# A nanobody against a divergent AAA domain protein

The target is a divergent AAA domain protein from Coriobacteriia.

Target sequence: MQLPLDNNDPGFFAEADENQYFDRKSARLNPKETARHICAFANASGGKLVIGIEDDGTVTGFKRGGARSIEEFEQAALAGCEPVPEVHPARIPVTNSRGEDDRILVLEISPSSGHVISRRSDKAVFLR

Starting nanobody (both chains numbered sequentially): EVQLVESGGGLVQAGGSLRLSCVASGIDVSDDALAWYRQPPGNERDWVATIRSDKTLYADSVKGRFTVSRDNAKNTLYLQMNSLEPEDTATYYCWDLDGKIWGQGTLVTVSS

A model of the two together, with the target as the first chain:
Amino acid sequence: MQLPLDNNDPGFFAEADENQYFDRKSARLNPKETARHICAFANASGGKLVIGIEDDGTVTGFKRGGARSIEEFEQAALAGCEPVPEVHPARIPVTNSRGEDDRILVLEISPSSGHVISRRSDKAVFLR
Amino acid sequence: EVQLVESGGGLVQAGGSLRLSCVASGIDVSDDALAWYRQPPGNERDWVATIRSDKTLYADSVKGRFTVSRDNAKNTLYLQMNSLEPEDTATYYCWDLDGKIWGQGTLVTVSS
Repeated sequence: MQLPLDNNDPGFFAEADENQYFDRKSARLNPKETARHICAFANASGGKLVIGIEDDGTVTGFKRGGARSIEEFEQAALAGCEPVPEVHPARIPVTNSRGEDDRILVLEISPSSGHVISRRSDKAVFLR
Repeated sequence: EVQLVESGGGLVQAGGSLRLSCVASGIDVSDDALAWYRQPPGNERDWVATIRSDKTLYADSVKGRFTVSRDNAKNTLYLQMNSLEPEDTATYYCWDLDGKIWGQGTLVTVSS
């Protein structure tokens, strides 16, 4: 299901139930876990991994303490997946939970065609 | 220590070409994932291109105009920029994804 995932609406991402096509994560997510999620989406039906929204829907963005840089997430597939899956990042302006102008990052992950995607650090394969 | 030094920036007329260099030390450009980013005046850094091994990825805005390559013997990453437009004006940075190290940048100004 891709409705309303097509419009990259932050309000939808904050409120919707996570499913096989959509997951949200804090910008504190470490690289190994980021790669795991990307691999899992790519080995399944693809989907959107949204960075900057907590599991409970709180929009914390990238200005929260402990956040990794948005560039790290933009490059996470190339840094952490083998072979590299097709990922289309998009930065979306938001107002975060402290009332500040901030961003979230949408990683749109295409399903892999003909290849199993593994995590580079340990060669592990993940499904969802 | 890991160092990245960009060079090759300058003033160029629209339609022109430039080649940027990023000389690395403390890492091996053949092993690491490296990226080019650019920061237009008054804006955030935007992704340009990334290379790992023999795979290169490009932002849509530069596809067909920019080419990333590397010379492993010189430990250098290159960005060949063709058909430059005023919107390409920015400070260009190389970035080592693993070390999370940025260069100091090289300014490219494209005049109309």

All structures and binding effects described here were predicted by computation, not measured in a laboratory.

## CDR2 and the target helix

The CDR2 mutation S53G was predicted to be neutral. Neither serine nor glycine held a steady contact with the target. The binder's neighbouring Arg52 gained a hydrogen bond to the backbone of target Ala79, but the starting sequence remained the working design.

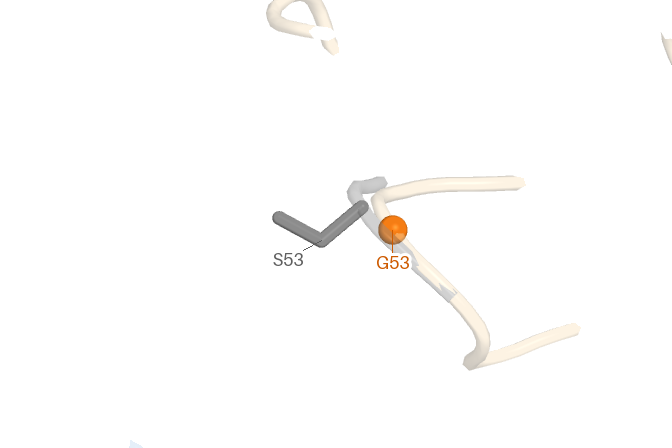
S53G, with no target residue near enough to draw; close-ups show old side chains in gray, new ones in orange and target residues in blue. These views use one predicted model apiece and draw its polar contacts as dashes; only those that persist from model to model count as bonds in the text.

R52E+L97A, in CDR2 and CDR3, ranked far worse. Binder Arg52 had hydrogen-bonded to the backbone of target Leu78 and packed against Leu78 and Arg120, despite sharing the latter's positive charge. Glutamate formed a salt bridge with Arg120 but lost the other contacts. Binder Leu97 had rested on Gln75 and Ala79 of the target helix, whereas the shorter alanine made no lasting contact. Either loss could have contributed.

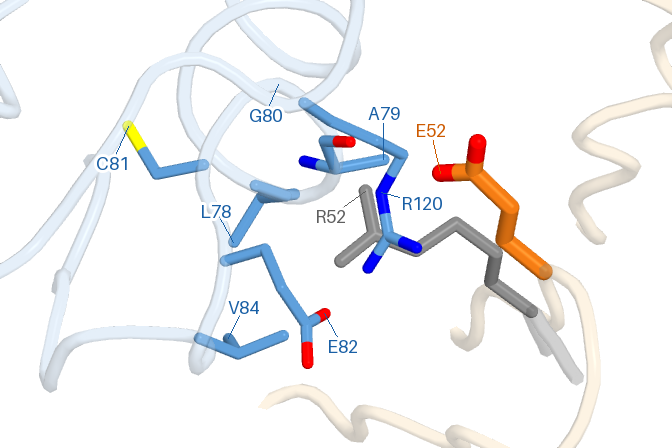
R52E beside target Leu78, Ala79 and Arg120.

R52E+K100L was a much poorer predicted binder. In CDR3, Lys100 had packed against target Glu72 and formed a salt bridge with it, while lying near the like-charged Arg68. The variant could not be placed reliably on the target, so its new contacts were unknown.

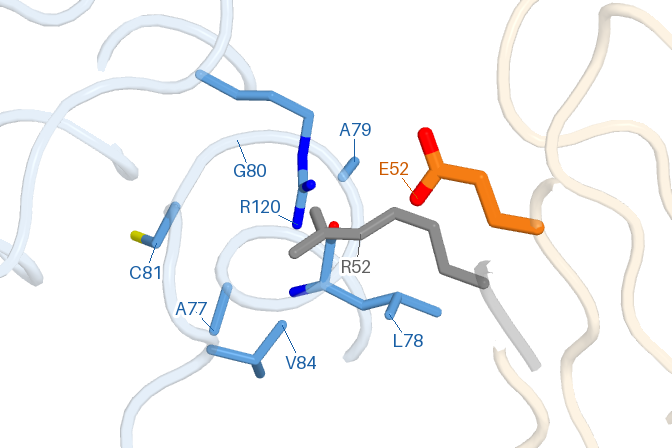
R52E with target Leu78, Ala79, Val84 and Arg120.

With T50E+R52K, both in CDR2, the modelled interaction became far weaker. Binder Thr50 had hydrogen-bonded to target Gln75 and packed against Gln75 and Leu78. No dependable binding mode emerged, so keeping a positive charge at position 52 was not sufficient in this pair.

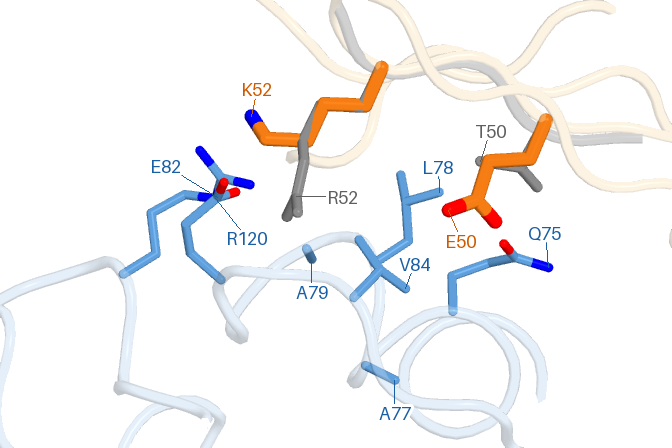
T50E+R52K laid onto the working design's pose, near target Gln75, Leu78 and Arg120.

## CDR1 and the helix-facing side chains

S30K, in CDR1, left the ranking about the same. Neither side chain engaged the target steadily, so the added charge had no evident partner. Binder Thr50 stopped packing on target Gln75 at no apparent cost.

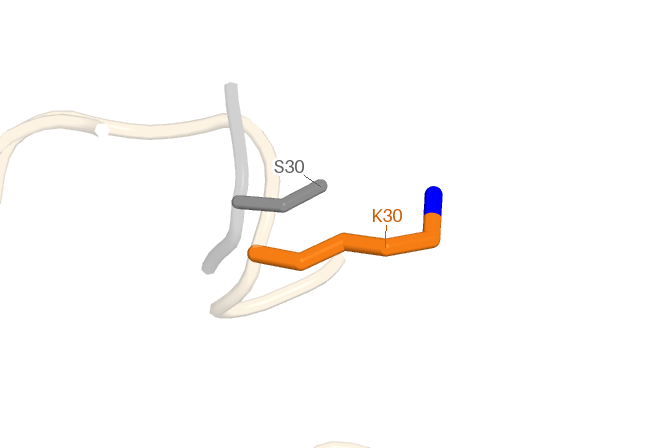
S30K, with no target residue close enough to be drawn.

L57M+W95F was predicted to be strongly deleterious. Leu57 in CDR2 had packed against target Leu78, and Trp95 in CDR3 had lain across target Glu71, Glu72 and Gln75. Phenylalanine's smaller ring might cover that helical surface less well, but the variant's placement was uncertain and the mutations were not tested separately.

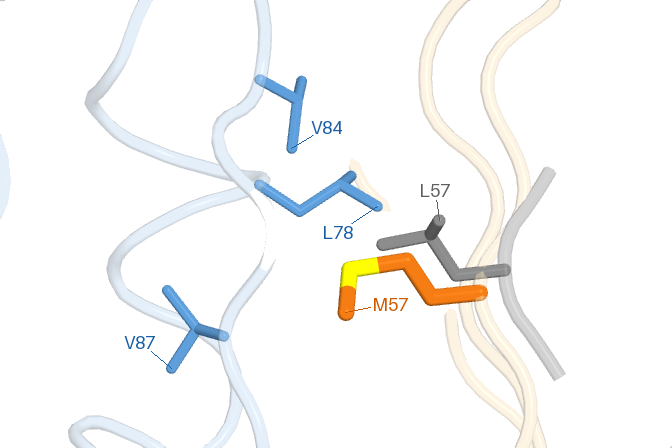
L57M near target Leu78, Val84 and Val87.

T50P+R52P ranked much worse. The model found no convincing arrangement for the complex. Proline restricts the backbone and cannot donate hydrogen bonds, so it plausibly could not reproduce the bonds from binder Thr50 to target Gln75 or from Arg52 to the target backbone.

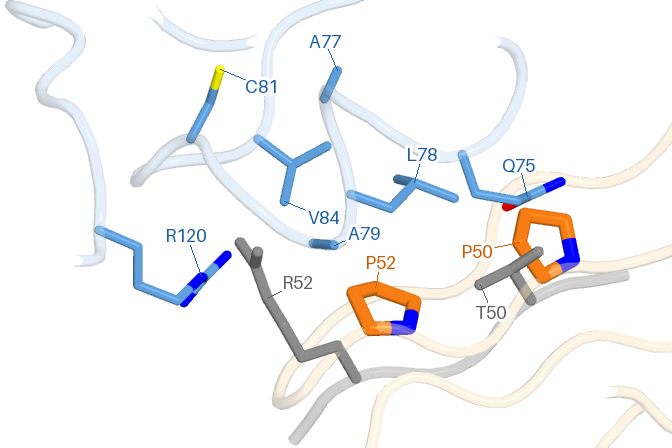
T50P+R52P with target Gln75, Leu78, Ala79 and Arg120.

S53G+K100L made little difference to predicted binding. Binder position 53 again stayed clear of the target. Leu100 kept the packing on target Glu72, giving up both lysine's salt bridge and its unfavourable proximity to target Arg68. Those effects may have cancelled, and the variant was not adopted.

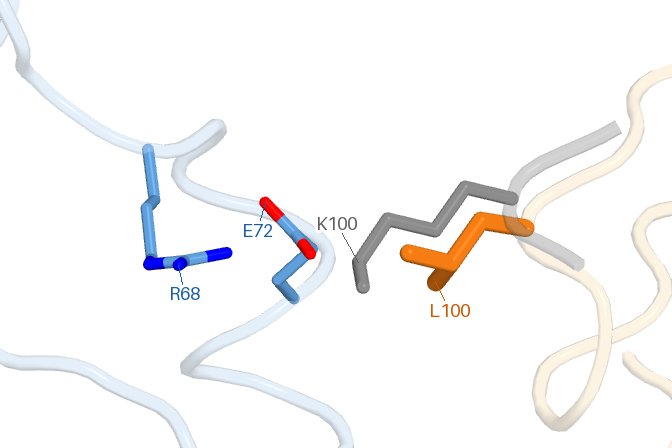
K100L beside target Arg68 and Glu72.

D28T, in CDR1, also ranked level with the working design. Neither aspartate nor threonine had a stable contact there. The binder's framework Glu44, which formed salt bridges with Arg91 and Arg103 on the target's strands, gained packing on Arg91 without a noticeable benefit.

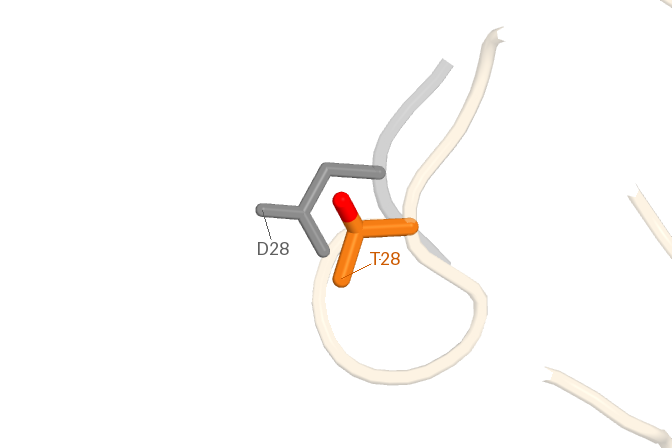
D28T, with no target residue within drawing distance.

## Around target Leu78 and Arg120

R52K+L97T was predicted to impair binding. Lys52 retained arginine's packing on target Leu78 and Arg120 and the like-charge pairing, but lost the backbone hydrogen bond. Thr97 reached target Gln75 but not Ala79, and binder Trp47 and Trp95 both lost their packing on Gln75. A looser fit to the helix was a plausible cause, though neither mutation could be singled out.

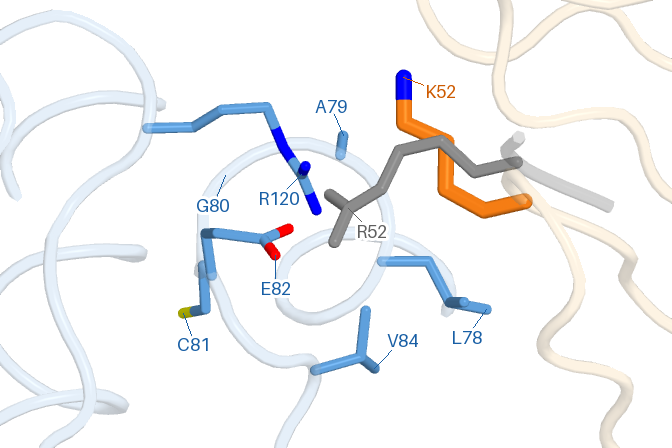
R52K with target Leu78, Ala79 and Arg120.

T50A+R52F weakened the modelled interaction greatly. Binder Ala50 only grazed target Gln75 and Leu78, and had no hydroxyl to bond with Gln75. Phe52 packed on target Leu78 and Arg120 but could not hydrogen-bond to the backbone. New packing elsewhere, including binder Trp47 on target Pro89, apparently did not compensate for the missing polar contacts.

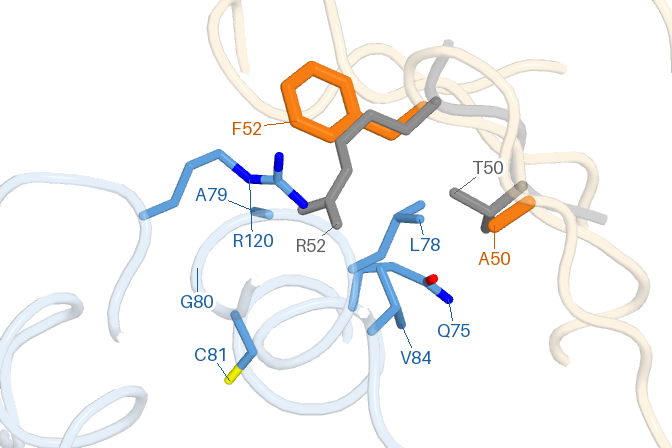
T50A+R52F near target Gln75, Leu78 and Arg120.

R52E on its own ranked far worse. Glu52 formed a salt bridge with target Arg120 and packed on it and Ala79, but lost both the packing and the hydrogen bond at Leu78. Binder Thr50 also lost its packing on the helix. Arginine's guanidinium group can donate hydrogen bonds to backbone carbonyls, which a carboxylate cannot, and this anchoring seemed to matter more than matching the nearby charge.

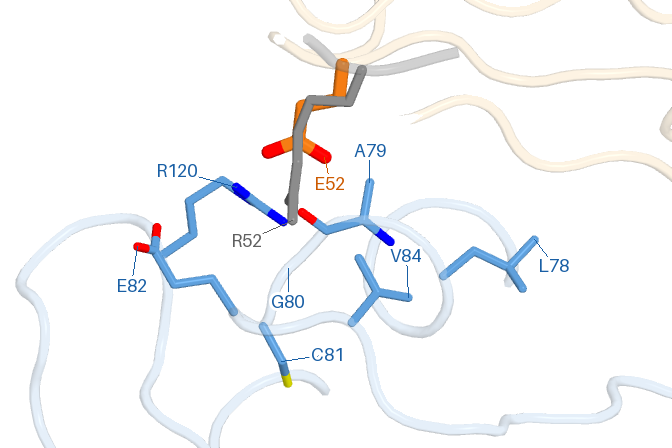
R52E alongside target Leu78, Ala79 and Arg120.

L57R+K100L was a better predicted binder and became the working design. Where binder Leu57 had packed on target Leu78, the longer arginine brushed Leu78, Val84, Pro85 and Val87. Leu100 again packed on target Glu72 without a charge. Since K100L had been neutral alongside S53G, Arg57 was the likelier contributor, but it was never tested alone and such light contacts did not explain the gain.

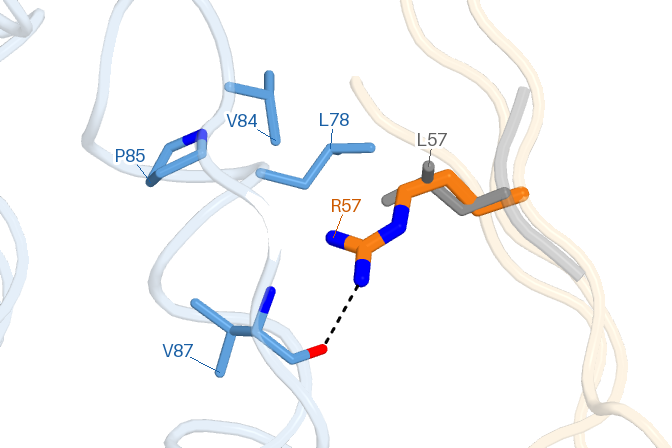
L57R with target Leu78, Val84, Pro85 and Val87.

R52E+G99R was predicted to impair binding severely. Gly99 in CDR3 had made no steady target contact, and the variant could not be positioned with confidence. R52E had been very costly by itself, so the result said little about Arg99.

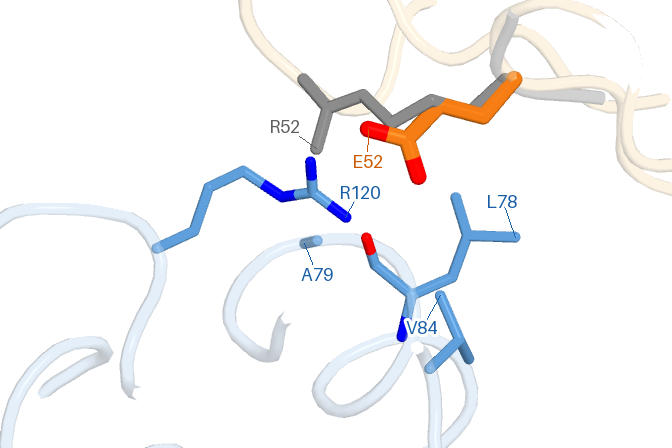
R52E overlaid on the working design's pose, near target Leu78, Ala79, Val84 and Arg120.

R52Y+L100H ranked worse. Tyr52 preserved the packing on target Leu78 and Arg120, but hydrogen-bonded to Arg120 instead of the Leu78 backbone. His100 replaced leucine's packing on target Glu72 with a hydrogen bond. The result fitted the proposed importance of the backbone anchor, although the histidine may also have contributed.

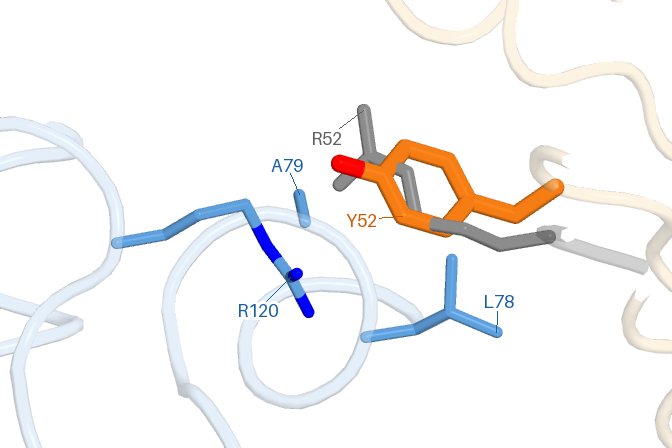
R52Y beside target Leu78, Ala79 and Arg120.

## Around target Gln75

T50S was predicted to be beneficial and was carried forward. Serine kept threonine's hydrogen bond to target Gln75 but not its packing on Leu78, which binder Ala33 in CDR1 now contacted. Removing a methyl group while keeping the hydroxyl may have let the helix settle more comfortably against the binder.

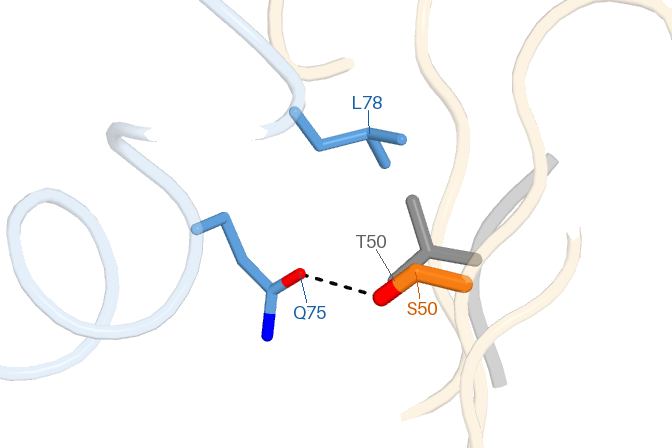
T50S with target Gln75 and Leu78.

D32N+L97I strengthened the modelled interaction, and both mutations were retained. Position 32 in CDR1 had no steady target contact before or after losing its charge, and binder Ile97 packed on target Gln75 just as leucine had. The contacts did not account for the improvement, and neither mutation could be credited alone.

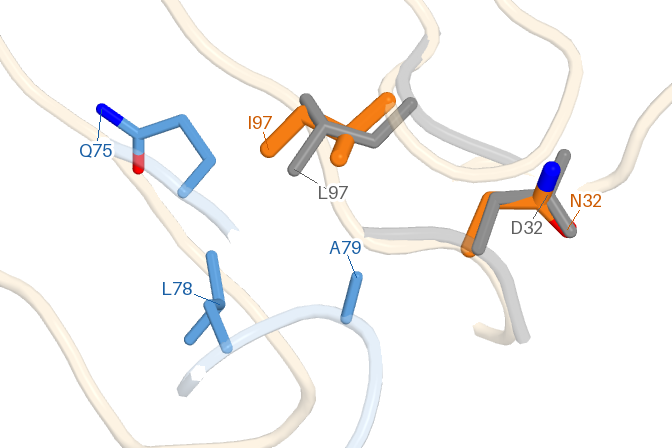
D32N+L97I, with target Gln75, Leu78 and Ala79.

## The whole interface

The best design carried D32N+T50S+L57R+L97I+K100L. It ranked far better than the start, and its interface was predicted with confidence.

Final sequence: EVQLVESGGGLVQAGGSLRLSCVASGIDVSDNALAWYRQPPGNERDWVASIRSDKTRYADSVKGRFTVSRDNAKNTLYLQMNSLEPEDTATYYCWDIDGLIWGQGTLVTVSS

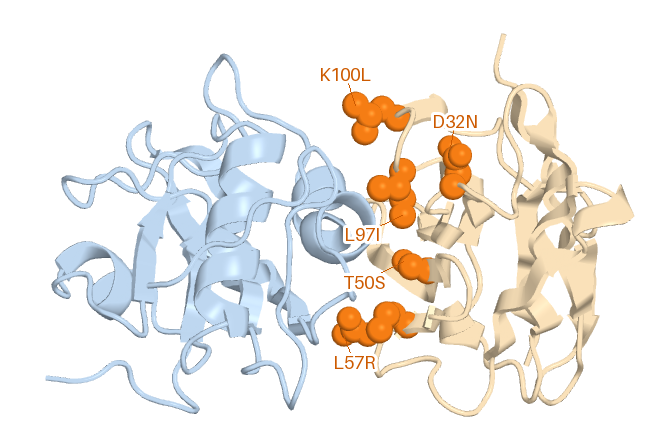
The final complex, with the target in pale blue, the binder in pale orange and side chains that differ from the start as orange spheres.

The predictions favoured a binder that covered the target helix from Glu71 to Ala79 and hydrogen-bonded to it. At binder position 52 they favoured arginine, which finally bonded to the backbone of both Leu78 and Ala79. Position 50 was best served by a small hydroxyl side chain bonding to target Gln75, with binder Ala33 against Leu78. Aromatic residues Tyr37, Trp47, Trp95 and Trp102 and aliphatic Ile97 and Leu100 supplied the binder's packing around target Glu71, Glu72 and Gln75. Tyr37 also hydrogen-bonded to Glu74 and Gln75.

Beyond the helix, the final model paired opposite charges. Binder Arg57 formed a salt bridge with target Glu86 and bonded to the Val87 backbone, while binder Lys55 packed on Val84. In the framework, Glu44 and Asp46 paired with target Arg91, and Glu44 also with Arg103, although these positions were never varied.

Mutations at the non-contacting binder positions 28, 30 and 53 offered no predicted gain. Variants that removed the hydroxyl at 50 or shrank the side chain at 95 or 97 ranked worse, but always carried a second mutation. The clearest change to avoid was replacing Arg52: every variant that did so was a poorer predicted binder, even when it gained a salt bridge with target Arg120.